# Antibody Fv variants against a RelE/ParE family toxin

The target was a type II toxin-antitoxin system RelE/ParE family toxin from Alteromonas: MRFILSIRPEAEEDIKDAYSYYQQCQTGLGNDFIASVESALINITENPEIYQKVYRDFRRVLIGHFPFGVFYKMFGNKVLVFAVMHTSRAPRTWQKRS

Starting Fv, with heavy (HC) and light (LC) chains each numbered sequentially: VH: EVQLVQSGAEVKKPGSSVKVSCKASGYIFIVGIFSWVRQAPGQGLEWMGEIILIISITYYAQKFQGRVTITADESTSTAYMELSSLRSEDTAVYYCARLHGPNGKRDEYWGQGTLVTVSS VL: NFMLTQPHSVSESPGKTVTISCTRSSGSIDGKHLQWYQQRPGSAPTTVIYRGSNRPSGVPDRFSGSIDSSSNSASLTISGLKTEDEADYYCQSYSDNTNVLVFGGGTKLTVL

Structure prediction before any mutation:
């Protein structure tokens, strides 16, 4: 089945914030973060049902090399990314975006 | 599969401008970083600049500052490079590419190249 | 700003091993952002080593990369050399002070 992935505005803002943080830490590190996000999104699009549910129908994919997760839900052949957050954030912070 | 497909070869006169397009498919465009690299005949690879879509910022190599403009159109998933005030030494193959990433080929893609010839 | 210096050319016989060096002129070499590209005539470059020492899927295991911090250099090593390895090879890294990529000058590998 072919999946159509979309990213909510709040998740885009999460990505912008993390990029800016890492780029201020070291030139090029924000670029690495974006590449790792892209890789995670491609993995989700290819096979979204294999990743663990972390609360009800919400799923999470860990971003390689960074302590962040991509949070998403499935609606048939659609995948909706609603958060990209540090793994230490309290679960409520992404659960209320559903 | 991620693909970068560039516009066709161009022949230009000195003093004019060229705008090369790079259409991305199989790609989550908003998280894209698109680089432009050129190679003159018999010469090495030369990085020109890049655009980071999520923050809408471009970076340019100092050599091209003031002559190159890199843009993107999210609605068409297309990146552009425009080089102005063309000279004969700008004759080269121009590549768009994704050059960053922790995962090798998954994070690196090259367009097929666009030959731009500058001659009177 | 820094430069990446590569030998202009190297040559070796089939079945032998060749090493191509890439020396950074200033600032510390960073394997996390160090790539090696192979370019055959008439083709776009392709990655043979990423992040200093990692090999992409589809690249033969006779290609390897390493970082030597003491000489501030990276190396691409090709063992069991084949005629199909004849190509130009480029290293590439980031500038520490700006978000700018730098390519080495390239090395022409000839397989005799």
């Amino acid at each position: 089945m072919r999946f159509i992935l979309s990213i909510r505005p709040e998740a885009e803002e999460d990505i912008k914030d993390a990029y800016s943080y890492y780029q201020q830490c070291q030139t090029g590190l924000g670029n690495d973060f974006i590449a790792s996000v892209e890789s995670a999104l491609i993995n989700i699009t290819e096979n979204p049902e294999i990743y663990q549910k972390v609360y009800r129908d919400f799923r999470r994919v860990l971003i390689g090399h960074f302590p962040f997760g991509v949070f998403y839900k499935m609606f048939g052949n659609k995948v909706l990314v609603f958060a990209v957050m540090h793994t230490s954030r309290a679960p409520r912070t992404w659960q209320k975006r559903s | 599969e991620v693909q970068l497909v560039q516009s066709g070869a161009e022949v230009k006169k000195p003093g004019s401008s060229v705008k090369v397009s790079c259409k991305a498919s199989g790609y989550i465009f908003i998280v894209g970083i698109f680089s432009w690299v050129r190679q003159a005949p018999g010469q090495g690879l030369e990085w020109m600049g890049e655009i980071i879509l999520i923050i809408s910022i471009t970076y340019y190599a100092q050599k091209f500052q003031g002559r190159v403009t890199i843009t993107a159109d999210e609605s068409t998933s297309t990146a552009y490079m425009e080089l102005s005030s063309l000279r004969s030494e700008d004759t080269a193959v121009y590549y768009c590419a994704r050059l960053h990433g922790p995962n090798g080929k998954r994070d690196e893609y090259w367009g097929q190249g666009t030959l731009v010839t500058v001659s009177s | 700003n820094f430069m990446l210096t590569q030998p202009h050319s190297v040559s070796e016989s089939p079945g032998k091993t060749v090493t191509i060096s890439c020396t950074r002129s200033s600032g510390s070499i960073d394997g996390k952002h160090l790539q090696w590209y192979q370019q055959r005539p008439g083709s776009a470059p392709t990655t043979v080593i990423y992040r200093g020492s990692n090999r992409p899927s589809g690249v033969p295991d006779r290609f390897s990369g390493s970082i030597d911090s003491s000489s501030n250099s990276a190396s691409l090593t090709i063992s069991g050399l084949k005629t199909e390895d004849e190509a130009d090879y480029y290293c590439q890294s980031y500038s520490d002070n700006t978000n700018v990529l730098v390519f080495g000058g390239g090395t022409k590998l000839t397989v005799l």

All structures and outcomes described here were computed, not measured.

## HC G101Q

HC G101, in CDR-H3, only grazed target A35. Glutamine raised predicted affinity, and the variant became the running best. HC Q101 made no lasting contact, and HC R106 lost its hydrogen bond to target N43, so the contacts did not explain the gain.

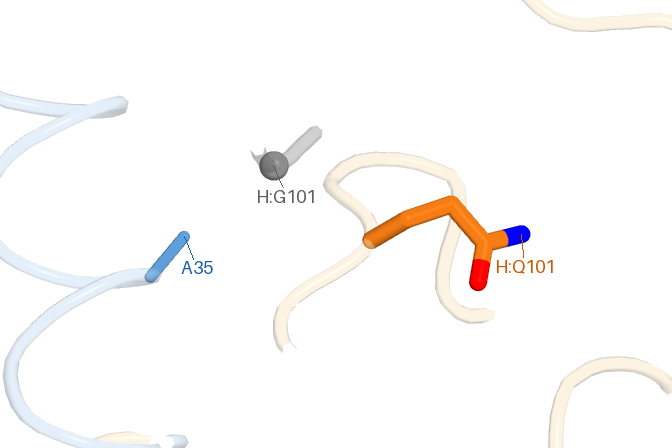
HC G101Q near target A35, with the old side chain gray, the new one orange and target residues blue. These views use one predicted model apiece and draw its polar contacts as dashes; the discussion ignores those that don't recur across predictions.

## HC V31I/LC D96S/LC L101W

HC V31, in CDR-H1, rested against target E38 and L41. In CDR-L3, LC D96 brushed target T27 and LC L101 had no stable partner. This variant was less likely to bind, by the model, and was dropped. HC I31 kept the same partners and LC S96 settled against target T27, but LC Y94 lost its hydrogen bond to target N31 and HC I54 left target I34. The added bulk may have displaced neighboring loops.

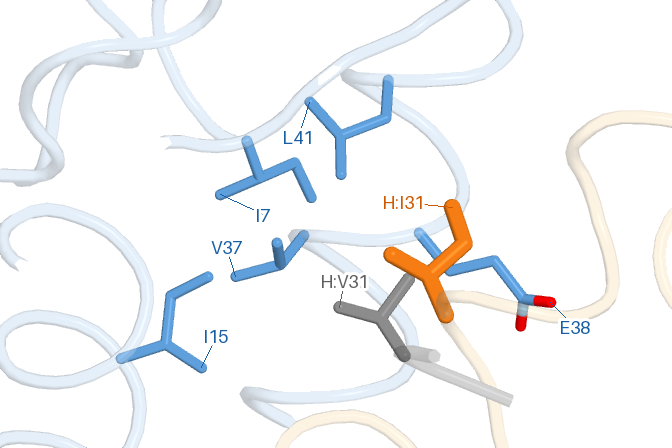
HC V31I among target I7, I15, V37, E38 and L41.

## HC G32Y/HC I55F

HC G32, in CDR-H1, made no persistent contact, while HC I55, in CDR-H2, lay against target K16 and Y19. Predicted affinity fell sharply, and the running best stood. The model could not place this variant reliably, so crowding by the new rings remained a conjecture.

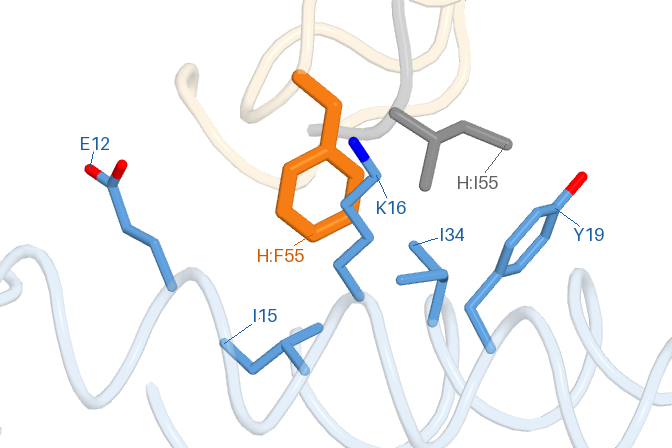
HC I55F with target E12, I15, K16, Y19 and I34.

## HC I33T/HC P102Y

HC I33, in CDR-H1, touched target N31 and I34, and HC P102, in CDR-H3, scarcely reached target A35. The model made this variant more likely to bind, and both mutations were kept. HC T33 hydrogen-bonded to target E38, while HC Y102 spread across target D32, A35 and H65. HC I30 also gained target L5 and I7. Either a hydroxyl facing the carboxylate or the ring's broader surface could have helped.

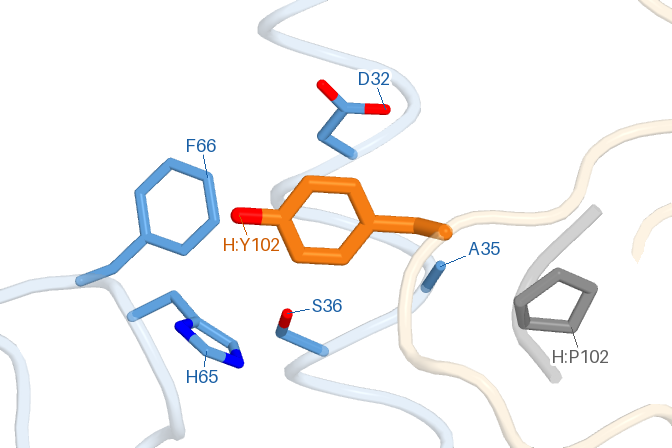
HC P102Y with target D32, A35, S36, H65 and F66, the old binder superposed on the new pose.

## HC D107S

HC D107, in CDR-H3, had no regular target partner. With serine, predicted affinity was essentially unchanged, and the running best stayed. Serine made no contact either, suggesting that the charge mattered little here.

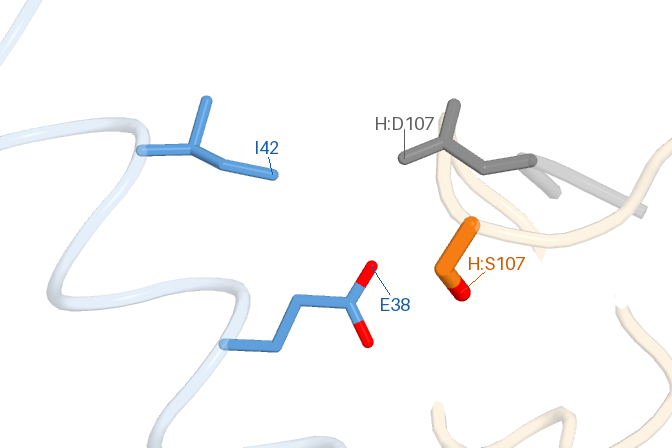
HC D107S near target E38 and I42.

## HC Y102N/LC H33F/LC N99Q

HC Y102 covered target D32, A35 and H65. LC H33, in CDR-L1, hydrogen-bonded to target D32 and the G28 backbone, and LC N99, in CDR-L3, to target Q23. The combination had lower predicted affinity and was set aside. HC N102 only skimmed target A35 and S39, LC F33 met target Q26, G28 and L29 without hydrogen bonds, and LC Q99 disengaged. Lost packing and lost polar pairing were both plausible causes, since asparagine is small and a phenyl ring cannot replace histidine as a donor.

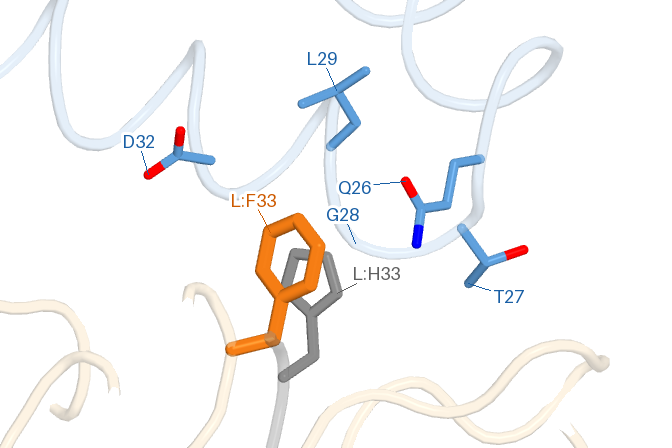
LC H33F beside target Q26, T27, G28, L29 and D32.

## HC Y102P/HC N103D

Proline replaced the HC Y102 ring that lay on target D32, A35 and H65, and aspartate replaced HC N103, which brushed target S39. Binding became less likely, by the model, and neither mutation was retained. Both new residues merely grazed target A35, and HC H100 lost its contacts with target N31 and D32. Removing the ring probably cost surface, although the new negative charge may also have contributed.

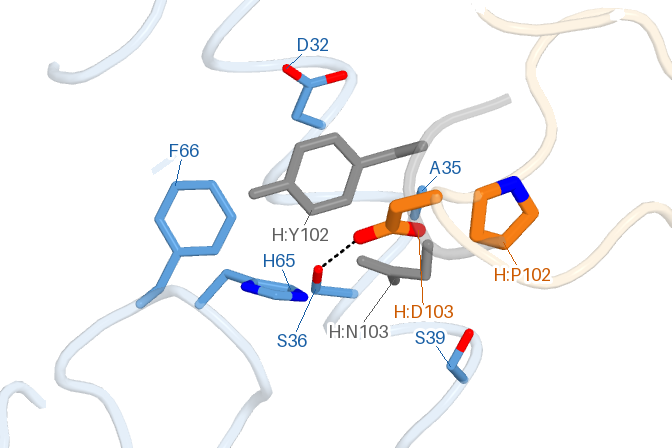
HC Y102P/HC N103D with target D32, A35, S36, S39, H65 and F66.

## HC Y102F/LC H33Y

HC Y102, on target D32, A35 and H65, became phenylalanine, and LC H33, bonded to target G28 and D32, became tyrosine. Predicted affinity was lower, leaving the running best in place. HC F102 kept the same partners and added target F66. LC Y33 still bonded to target D32 but no longer to the G28 backbone. That bond or the missing HC hydroxyl may have outweighed the extra packing.

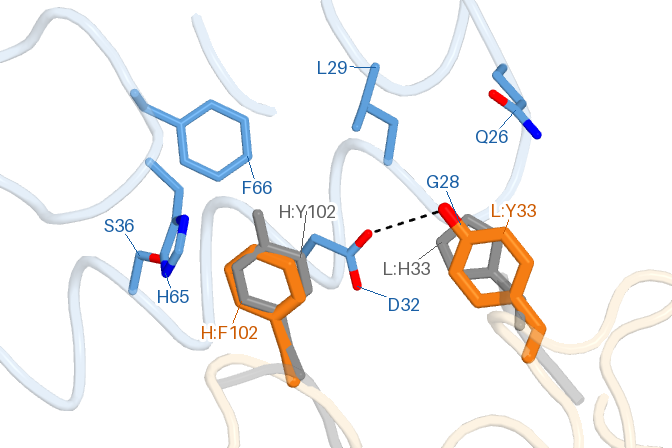
HC Y102F/LC H33Y with target Q26, G28, L29, D32, S36, H65 and F66.

## HC Y102R/HC D107S/LC Y94L

HC Y102 occupied the patch around target A35, HC D107 lacked a partner, and LC Y94, in CDR-L3, lay along target T27, G28 and N31. Higher predicted affinity made this variant the running best.

HC R102 reached a different part of the helix, lying against target I42, hydrogen-bonding to N43 and forming a salt bridge with E46. The HC G32 backbone gained a bond to target E38, while HC R98 lost its salt bridge there. HC S107 remained free, and LC L94 made only slight contact. Arginine, with a nonpolar stem and a charged tip, seemed well matched to this site. HC D107S had been neutral alone, but the other two effects could not be separated.

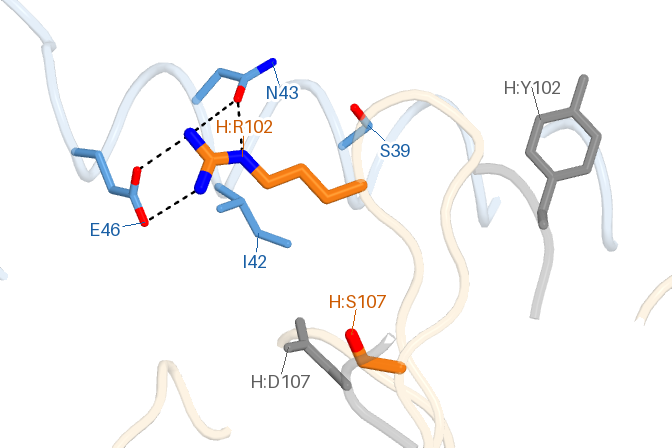
HC Y102R/HC D107S with target S39, I42, N43 and E46, the old binder superposed on the new pose.

## LC D96Q

LC D96 hydrogen-bonded to target T27 through its own backbone. The variant was about as likely to bind, by the model, and was not adopted. Glutamine preserved the bond, which presumably depended little on the side chain.

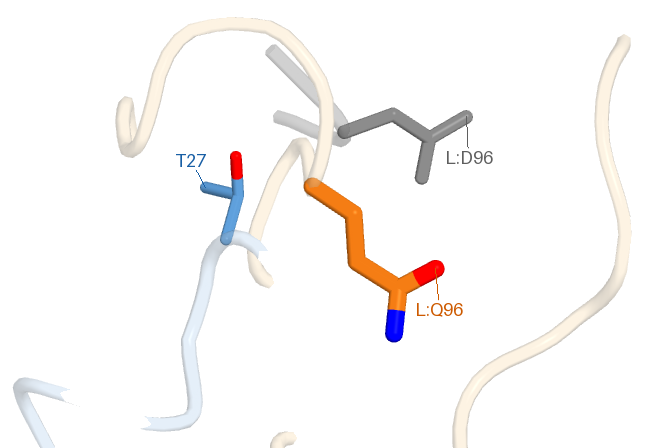
LC D96Q beside target T27.

## HC I57L

HC I57, in CDR-H2, leaned on target K16 and Y19. Leucine left predicted affinity level, so isoleucine stayed. HC L57 retained only target Y19, while HC I30 gained target L5. These small packing changes may have balanced out.

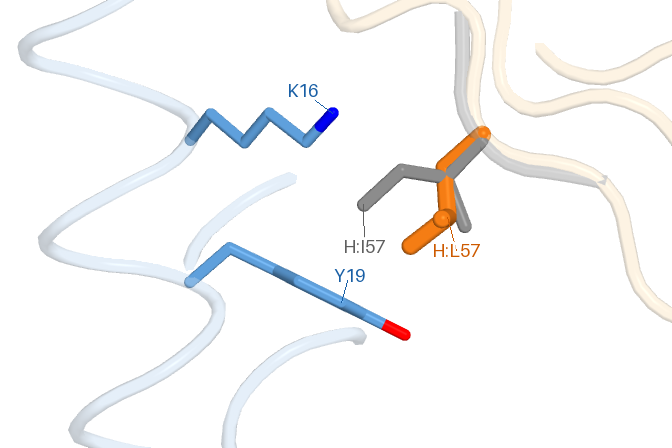
HC I57L beside target K16 and Y19.

## LC N99Q

LC N99 now hydrogen-bonded to both target Q23 and N31. Predicted affinity hardly moved, and asparagine was kept. The longer amide held only target Q23, with some rearranged packing elsewhere, suggesting that the bond to target N31 was dispensable.

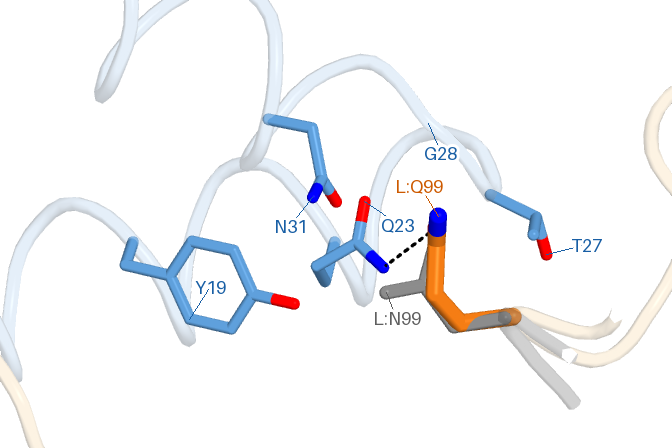
LC N99Q with target Y19, Q23, T27, G28 and N31.

## HC G32Y

HC G32 formed a backbone hydrogen bond to target E38. Tyrosine made the Fv less likely to bind, by the model, and was rejected. The ring pressed against target E38 in place of that bond. HC Q101 also left target A35, and HC R102 lost its links to target N43 and E46. Bulk here probably disturbed the close approach of both loops, consistent with the earlier result for HC G32Y/HC I55F.

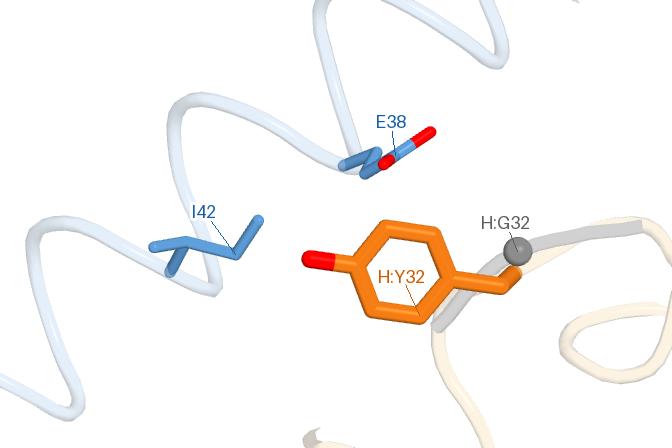
HC G32Y beside target E38 and I42.

## LC N99S

LC N99, bonded to target Q23 and N31, was shortened to serine. The model found no appreciable change in affinity, and the running best remained. Serine kept the bond to target Q23, and new bonds joined HC Q101 and LC H33 to the target backbone. Polar side chains of several lengths apparently sufficed.

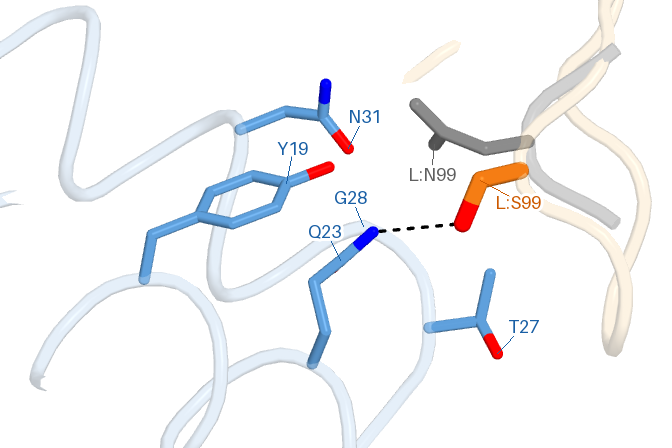
LC N99S with target Y19, Q23, T27, G28 and N31.

## HC R102F/LC N99Q

HC R102 engaged target I42, N43 and E46, and LC N99 bridged target Q23 and N31. The pair lowered predicted affinity and was discarded. LC Q99 kept both bonds, but HC F102 turned to target D32, A35 and H65, and CDR-H1 lost some nonpolar contacts. Because LC N99Q alone had been neutral, losing the arginine and its polar links was the likely cause.

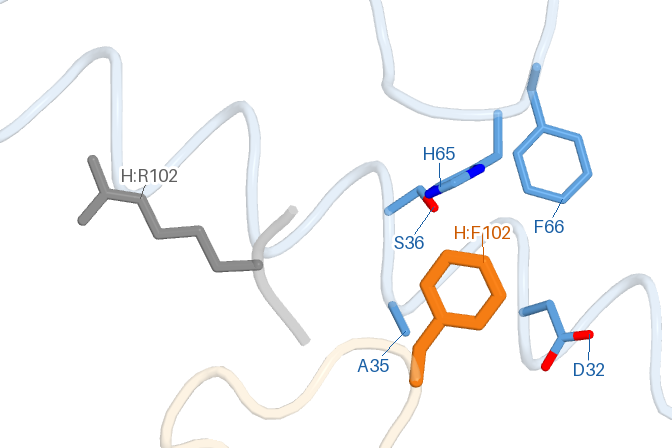
HC R102F with target D32, A35, S36, H65 and F66, the old binder superposed on the new pose.

## The overall best and what the target favored

The best design carried HC I33T/HC G101Q/HC P102R/HC D107S/LC Y94L. Its interface was confidently modelled, and its predicted affinity was far higher than that of the starting Fv.

Final sequence: VH: EVQLVQSGAEVKKPGSSVKVSCKASGYIFIVGTFSWVRQAPGQGLEWMGEIILIISITYYAQKFQGRVTITADESTSTAYMELSSLRSEDTAVYYCARLHQRNGKRSEYWGQGTLVTVSS VL: NFMLTQPHSVSESPGKTVTISCTRSSGSIDGKHLQWYQQRPGSAPTTVIYRGSNRPSGVPDRFSGSIDSSSNSASLTISGLKTEDEADYYCQSLSDNTNVLVFGGGTKLTVL

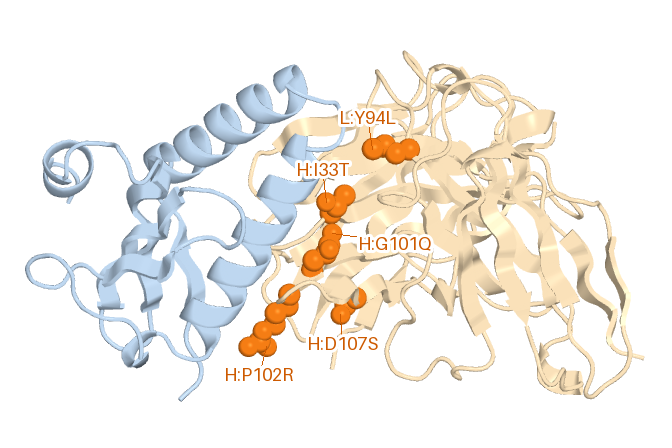
The final complex, with the target pale blue, the binder pale orange and side chains changed from the start as orange spheres.

The predictions favored nonpolar HC side chains against a largely helical surface. HC Y27, I28, I30 and V31 covered target L5, I7, L41, I42 and T45, while HC I52, I54, I55, I57 and Y59 gathered around target I15, K16, Y19 and I34.

Polar contacts complemented this packing. The model preferred arginine at HC 102, reaching target N43 and E46, and glycine at HC 32, whose backbone joined that of HC Q101 in bonding to target E38. HC N103 bonded to target S39 and N43. On the LC, the predictions supported keeping histidine at position 33 beside target G28, and accepted asparagine, glutamine or serine at position 99 facing target Q23. HC 57, HC 107 and LC 96 tolerated the single mutations tried.

The predictions argued most clearly against a bulky ring at HC 32 and against trading HC R102 for phenylalanine. Larger rings at LC 33 and HC 55 were also suspect, although they were tested only alongside other mutations.